# Side-chain changes in a minibinder against a Paenibacillus helix-turn-helix protein

Target sequence: MQTDIGQPELQSLLLLMYRNFPDVVNIDQLCVMLGNISTKTAYKLLQAERIQHFKIGRIYKIPKIYIIEYLATVINGTSPSSFHTLPH

Starting binder sequence: SNLSPEEKLERIELLIRILIGIDEFMVKAAKEGEFSRRHVRIAKRVLRLIRRQRKKLGASEKTLRWARRRDRRMIRLALRLVEESKKAKALAQ

Structure prediction before any mutation:
Amino acid sequence: MQTDIGQPELQSLLLLMYRNFPDVVNIDQLCVMLGNISTKTAYKLLQAERIQHFKIGRIYKIPKIYIIEYLATVINGTSPSSFHTLPH
Amino acid sequence: SNLSPEEKLERIELLIRILIGIDEFMVKAAKEGEFSRRHVRIAKRVLRLIRRQRKKLGASEKTLRWARRRDRRMIRLALRLVEESKKAKALAQ
């Protein structure tokens, strides 16, 4: 029944894990947050719209909350609430 | 979802990186006095969810048995880190 991006406890753990990152991160910080992935992999995720973000010029800016939502989706195997279509 | 074999492997790699991140978080949070038994319970649930996802992504039963053993070792470490966190919190006061 729940349409949350993850259970509240999952989000609280992830927020605590990343408490020392700013609310909006750059590409290099995103790489670290995702377990030291390459910038190539990070760009693929952003370009595929797997993680919500915005750009200022050519610079990616990624809100931490959207990174948390993505991680919760991967852990749960469910879509974020933004992908929940009207059932019917 | 309809993931290609390559996409499934990428998801598995990310899940493993998340496991490593949880290990690092637990040690860091314990040193700062911010790790508790509640966090251990949450971590256990997260570890179980990750095993479920790896199974759905095609991990073998052998791999999942190794993952369960690893996860049990990680939870034993987490319980010791709760005690270290209590010491760190006391020192910060």
């Amino acid at each position: 029944m729940q349409t949350d991006i993850g259970q509240p406890e999952l989000q609280s753990l992830l927020l605590l894990m990343y408490r020392n990152f700013p609310d909006v991160v750059n590409i290099d910080q995103l790489c670290v947050m995702l377990g030291n992935i390459s910038t190539k992999t990070a760009y693929k995720l952003l370009q595929a719209e797997r993680i919500q973000h915005f750009k200022i010029g050519r610079i990616y800016k990624i809100p931490k909350i959207y990174i948390i939502e993505y991680l919760a989706t991967v852990i749960n195997g469910t879509s974020p609430s933004s992908f929940h279509t009207l059932p019917h | 979802s309809n993931l290609s074999p390559e996409e499934k492997l990428e998801r598995i790699e990310l899940l493993i990186r998340i496991l490593i991140g949880i290990d690092e978080f637990m040690v860091k949070a314990a040193k700062e006095g911010e790790f508790s038994r509640r966090h251990v319970r949450i971590a256990k649930r997260v570890l179980r969810l990750i095993r479920r996802q790896r199974k759905k992504l095609g991990a073998s039963e052998k791999t999942l048995r190794w993952a369960r053993r690893r996860d049990r070792r990680m939870i034993r470490l987490a319980l010791r880190l709760v005690e270290e966190s209590k010491k760190a919190k006391a020192l910060a006061q």

The target is a helix-turn-helix domain-containing protein from Paenibacillus, or possibly one domain of it. Its binding site is largely helical and hydrophobic, running from Leu10, Leu13, Leu16 and Met17 to Tyr70, Leu71, Val74 and Ile75. Around these lie the charged Glu9, Arg19 and Arg50 and a loop containing Gly35.

The 93-residue binder covers this site with its first two helices. Each mutant is made from the running best and compared with it. All structures and effects on binding are computed rather than measured, and may be mistaken.

## 1. Leu14Gly

In the binder's first helix, Leu14 rests against target Tyr70 and Val74. Replacing it with glycine is expected to reduce affinity, so the starting design is retained. The mutant cannot be placed reliably on the target. Glycine probably both empties a hydrophobic contact and loosens the helix.

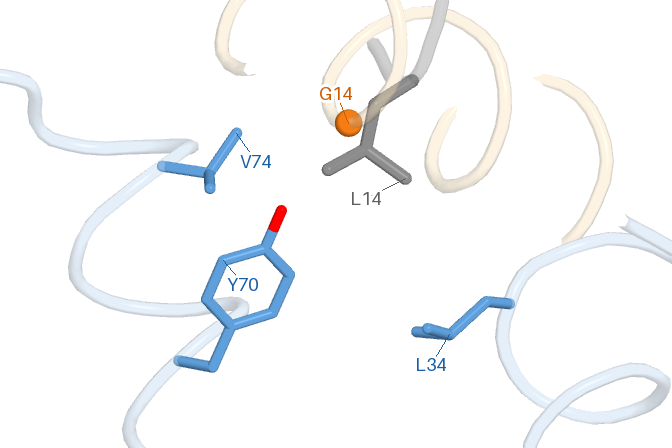
Leu14Gly, with the old side chain in gray, the new residue in orange, and target Leu34, Tyr70 and Val74 in blue. Throughout, dashed lines are the polar contacts of just the one model drawn; the discussion ignores those that don't recur across predictions.

## 2. Ile22Leu

Binder Ile22, further along the same helix, touches target Met17. The leucine mutant is about level by the score and is not adopted. Leucine keeps the contact, suggesting that either branching pattern fits. Elsewhere, binder Arg38 gains a salt bridge to target Glu9, while binder Val46 leaves target Leu10.

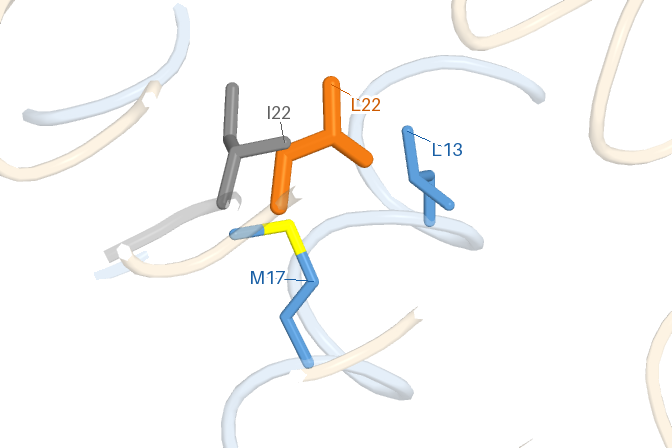
Ile22Leu beside target Leu13 and Met17.

## 3. Ala29Asp

Ala29, late in the binder's first helix, only grazes target Arg19. Aspartate here is expected to hurt and is set aside. Although a salt bridge looks plausible, no dependable binding pose emerges. Aspartate's poor helix-forming tendency may outweigh any attraction to the arginine.

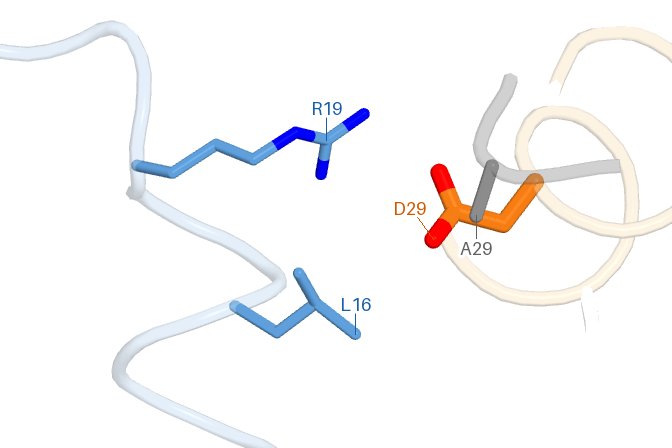
Ala29Asp laid onto the earlier design's pose, near target Leu16 and Arg19.

## 4. Ala43Phe

In the binder's second helix, Ala43 makes marginal contact with target Leu13. Phenylalanine leaves predicted affinity essentially unchanged, and alanine stays. The ring finds no stable partner on the target, which may explain why the added hydrophobic surface brings no benefit.

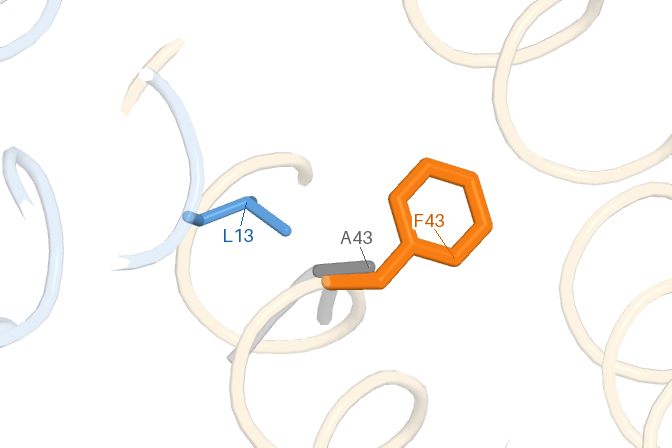
Ala43Phe with target Leu13.

## 5. Ile18Met

Binder Ile18 projects from the first helix onto target Leu71 and Ile75. The methionine mutant is superior by the score and becomes the running best. Met18 retains target Leu71 and exchanges Ile75 for Met17. Its flexible, unbranched chain plausibly fits better between these hydrophobic residues, and methionine also suits a helix well.

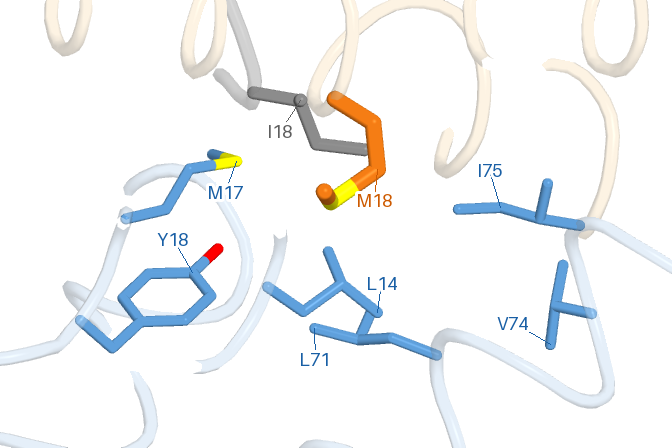
Ile18Met among target residues including Met17, Leu71 and Ile75.

## 6. Gln53Leu

Gln53, in the binder's second helix, lies against target Ile75, Asn76 and Gly77. Leucine is expected to reduce affinity sharply and is rejected. No trustworthy pose is obtained. In the starting design, glutamine hydrogen-bonds to the backbone of target Asn76, so a polar side chain may suit the exposed backbone where this target helix ends.

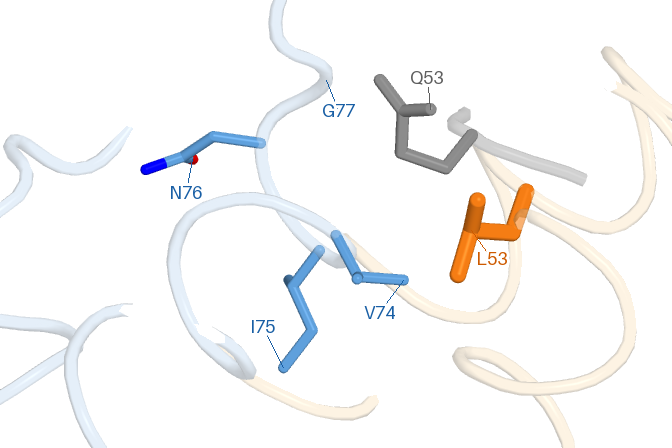
Gln53Leu superimposed on the earlier design's pose, with target Ile75, Asn76 and Gly77.

## 7. Leu49Glu

One turn earlier, binder Leu49 contacts target Ile5 and Ile75. With glutamate in its place, the design is far inferior by the score, and the running best stands. The mutant's placement is uncertain, but a charge would probably be costly between two isoleucines, and nearby target Asp4 could repel it.

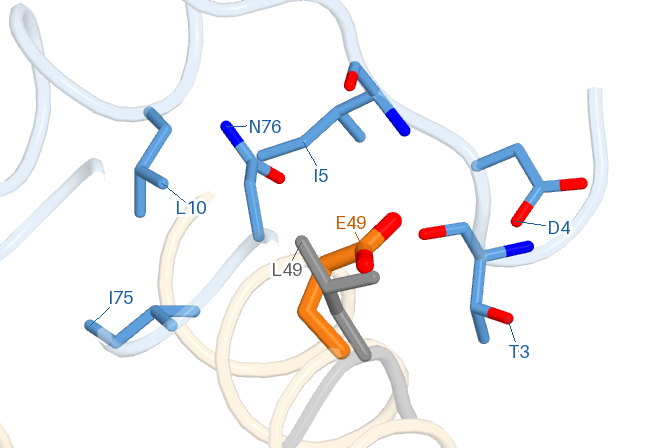
Leu49Glu laid onto the earlier design's pose, near target Asp4, Ile5 and Ile75.

## 8. Gly21Leu

Gly21 sits within the binder's first helix and scarcely reaches target Met17. Leucine is expected to enhance affinity greatly, and the mutation joins Ile18Met in the running best. The new side chain settles against target Gly35. Binder Gln53 also gains a hydrogen bond to the backbone of target Gly77, while binder Met18 loses target Met17. Leucine likely fills a gap beside the target loop and steadies its own helix.

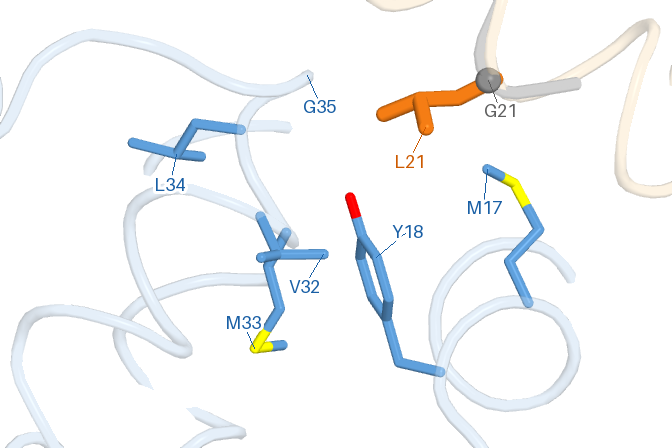
Gly21Leu with target Met17, Tyr18 and the stretch from Val32 to Gly35.

## 9. Lys28Ser

Binder Lys28, in the first helix, brushes target Asn20. Shortening it to serine is expected to make little difference, so lysine remains. Serine has only a glancing contact with target Arg19, consistent with a peripheral position that contributes little.

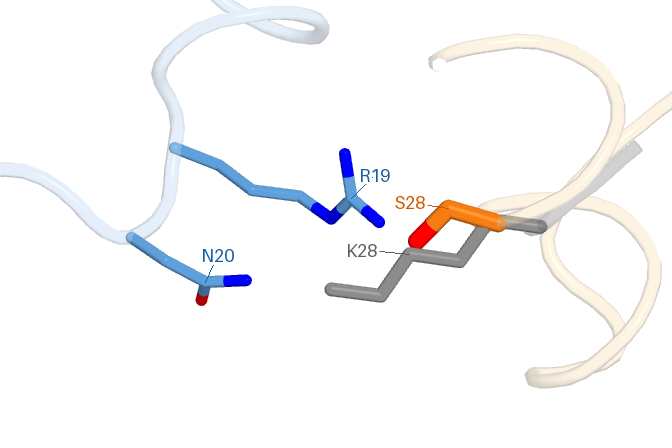
Lys28Ser near target Arg19 and Asn20.

## 10. Leu15Glu

Leu15 of the binder's first helix covers target Val74 and Ile75. Glutamate is expected to hurt severely and is discarded. The mutant has no well-defined pose, probably because a carboxylate would have to shed water against a surface that offers it no polar partner.

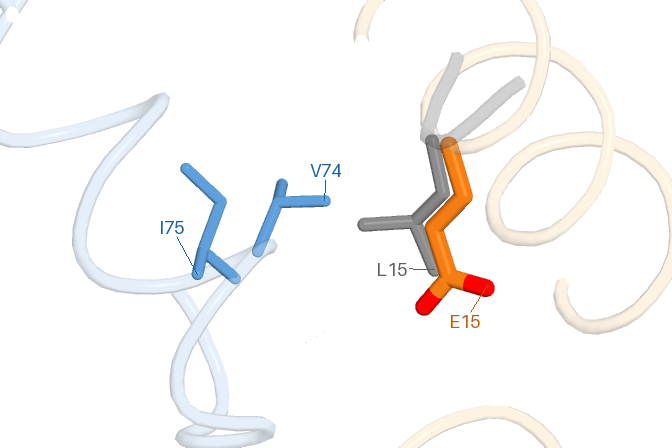
Leu15Glu with target Val74 and Ile75.

## 11. Phe25Leu

From the first helix, binder Phe25 spans target Leu13, Leu16 and Met17. The leucine mutant is markedly inferior by the score and is not kept. Of those partners only Met17 remains, and binder Val46 also loses target Leu10. Hydrophobicity alone seems insufficient without the breadth of the ring.

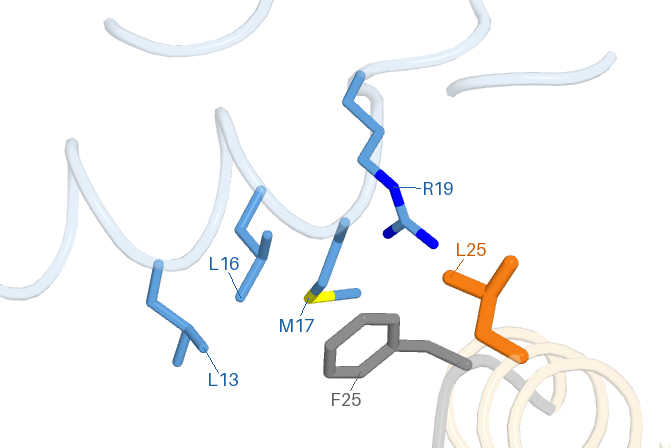
Phe25Leu opposite target Leu13, Leu16 and Met17.

## 12. Leu49Ala

In the running best, binder Leu49 touches target Ile75. Trimming it to alanine is expected to help, and the mutation is carried forward with Ile18Met + Gly21Leu. Ala49 meets target Asp4, binder Val46 reaches target Ile5, and Phe35 in the binder's loop gains target Leu13 and Leu16. Binder Phe25 loses target Leu13, and the polar links from binder Glu32 and Gln53 to target Arg19 and Gly77 lapse. A small, neutral residue may let the binder settle more favorably, without the charge that glutamate brings.

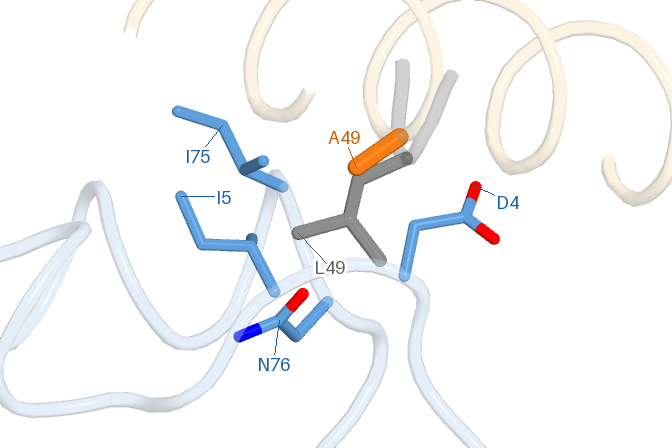
Leu49Ala with target Asp4, Ile5, Ile75 and Asn76.

## 13. Phe25Tyr

Binder Phe25 now lies on target Leu16 and Met17, and tyrosine adds a hydroxyl to its ring. This is expected to reduce affinity, so phenylalanine is retained. Tyrosine keeps both contacts, but binder Phe35 loses target Leu13 and Leu16, and salt bridges rearrange. The hydroxyl may disturb neighboring packing, though the residue's own contacts do not explain the result.

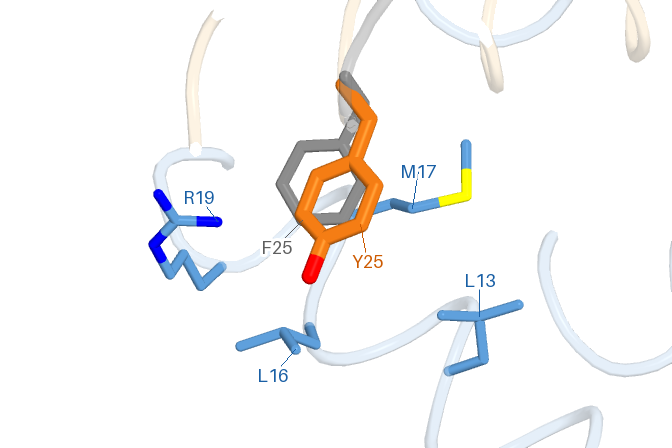
Phe25Tyr beside target Leu13, Leu16, Met17 and Arg19.

## 14. Gln53Leu

This mutation recurs with Leu21 and Ala49 in the binder, where Gln53 touches only target Ile75. By the score the mutant is far inferior, and glutamine stays. Leucine makes no lasting target contact and the pose shifts, separating binder Phe25 from target Leu16 and binder Phe35 from target Leu13. Glutamine may help position the binder, although it has no hydrogen bond to the target in the running best to account for this.

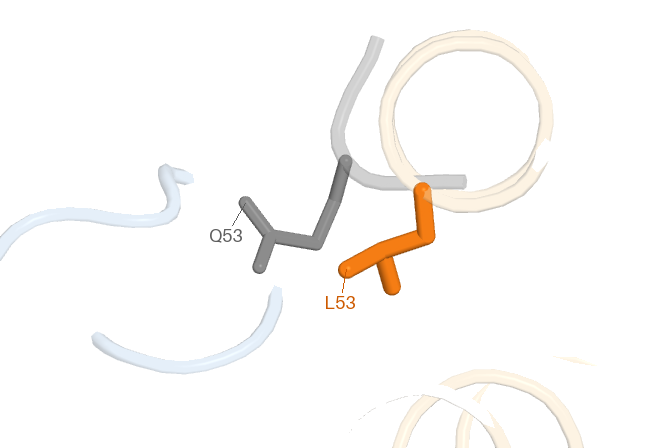
Gln53Leu with the old binder laid onto the new pose and no target residue close enough to draw.

## 15. Phe25Val

Valine replaces the binder ring that covers target Leu16 and Met17. The change is expected to hurt greatly and is dropped. Val25 holds only target Met17, which binder Ile22 no longer touches. As with leucine, short reach is the likely cause, perhaps compounded by valine's weak preference for helices.

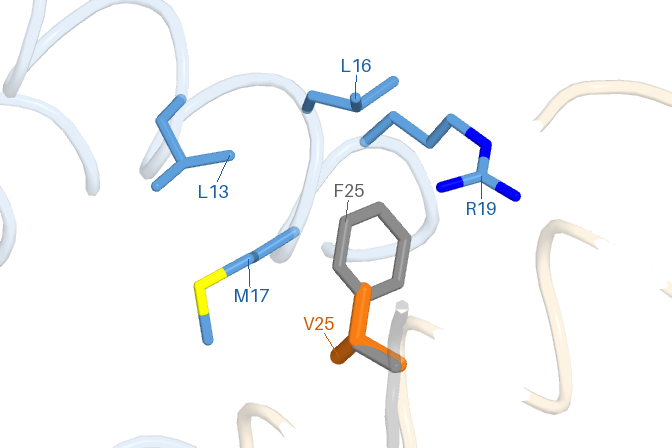
Phe25Val facing target Leu13, Leu16 and Met17.

## 16. Leu21Gly

Binder Leu21, which leans on target Gly35, reverts to glycine with Ala49 now present. The reversion is expected to reduce affinity substantially, so leucine is kept. Glycine only skims target Met17, and binder Phe35 and Val46 lose the contacts gained with Leu49Ala. That packing therefore appears to depend on Leu21 as well.

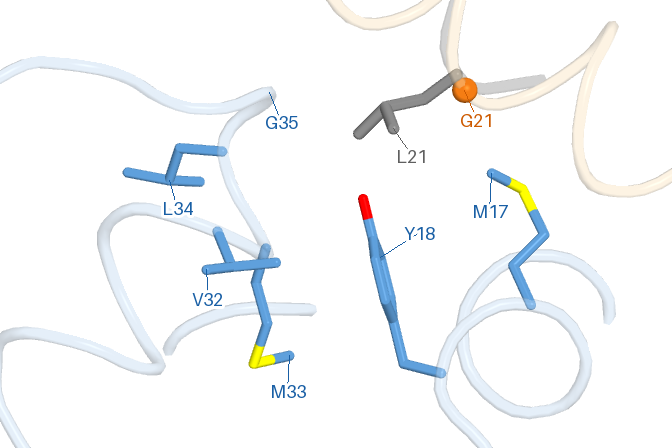
Leu21Gly with target Met17, Tyr18 and Val32 through Gly35.

## What the predictions favor

The best design overall is Ile18Met + Gly21Leu + Leu49Ala. It is far superior to the start by the score, and its interface is predicted with confidence.

Final binder sequence: SNLSPEEKLERIELLIRMLILIDEFMVKAAKEGEFSRRHVRIAKRVLRAIRRQRKKLGASEKTLRWARRRDRRMIRLALRLVEESKKAKALAQ

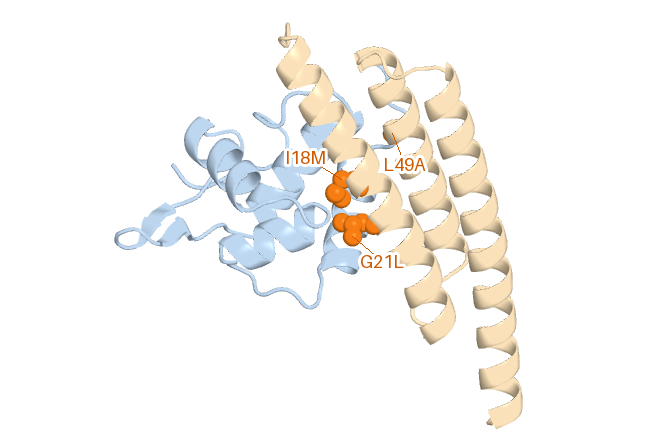
The final complex, with the target pale blue, the binder pale orange, and the side chains of Ile18Met + Gly21Leu + Leu49Ala as orange spheres.

The predictions favor a continuous hydrophobic face on the binder's first helix. Leu14 and Leu15 cover the target's Tyr70, Val74 and Ile75, flexible Met18 reaches target Leu34 and Leu71, and Leu21 sits against target Gly35. Binder position 22 accepts isoleucine or leucine, whereas position 25, over target Leu16 and Met17, prefers phenylalanine to every alternative tried.

On the second helix, they favor small, neutral alanine at 49 and polar glutamine at 53. Around the core, binder Glu7, Glu10, Glu34, Arg45 and Arg52 form modelled salt bridges with target Arg50, Lys44, Arg19, Glu9 and Asp4, respectively, and binder Arg17 hydrogen-bonds to the backbone of target Gly35 and Asn36. None of these pairings is tested directly by mutation.

The binder substitutions to avoid are glycine at 14 or 21, acidic residues at 15, 29 or 49, smaller aliphatic residues or tyrosine at 25, and leucine at 53.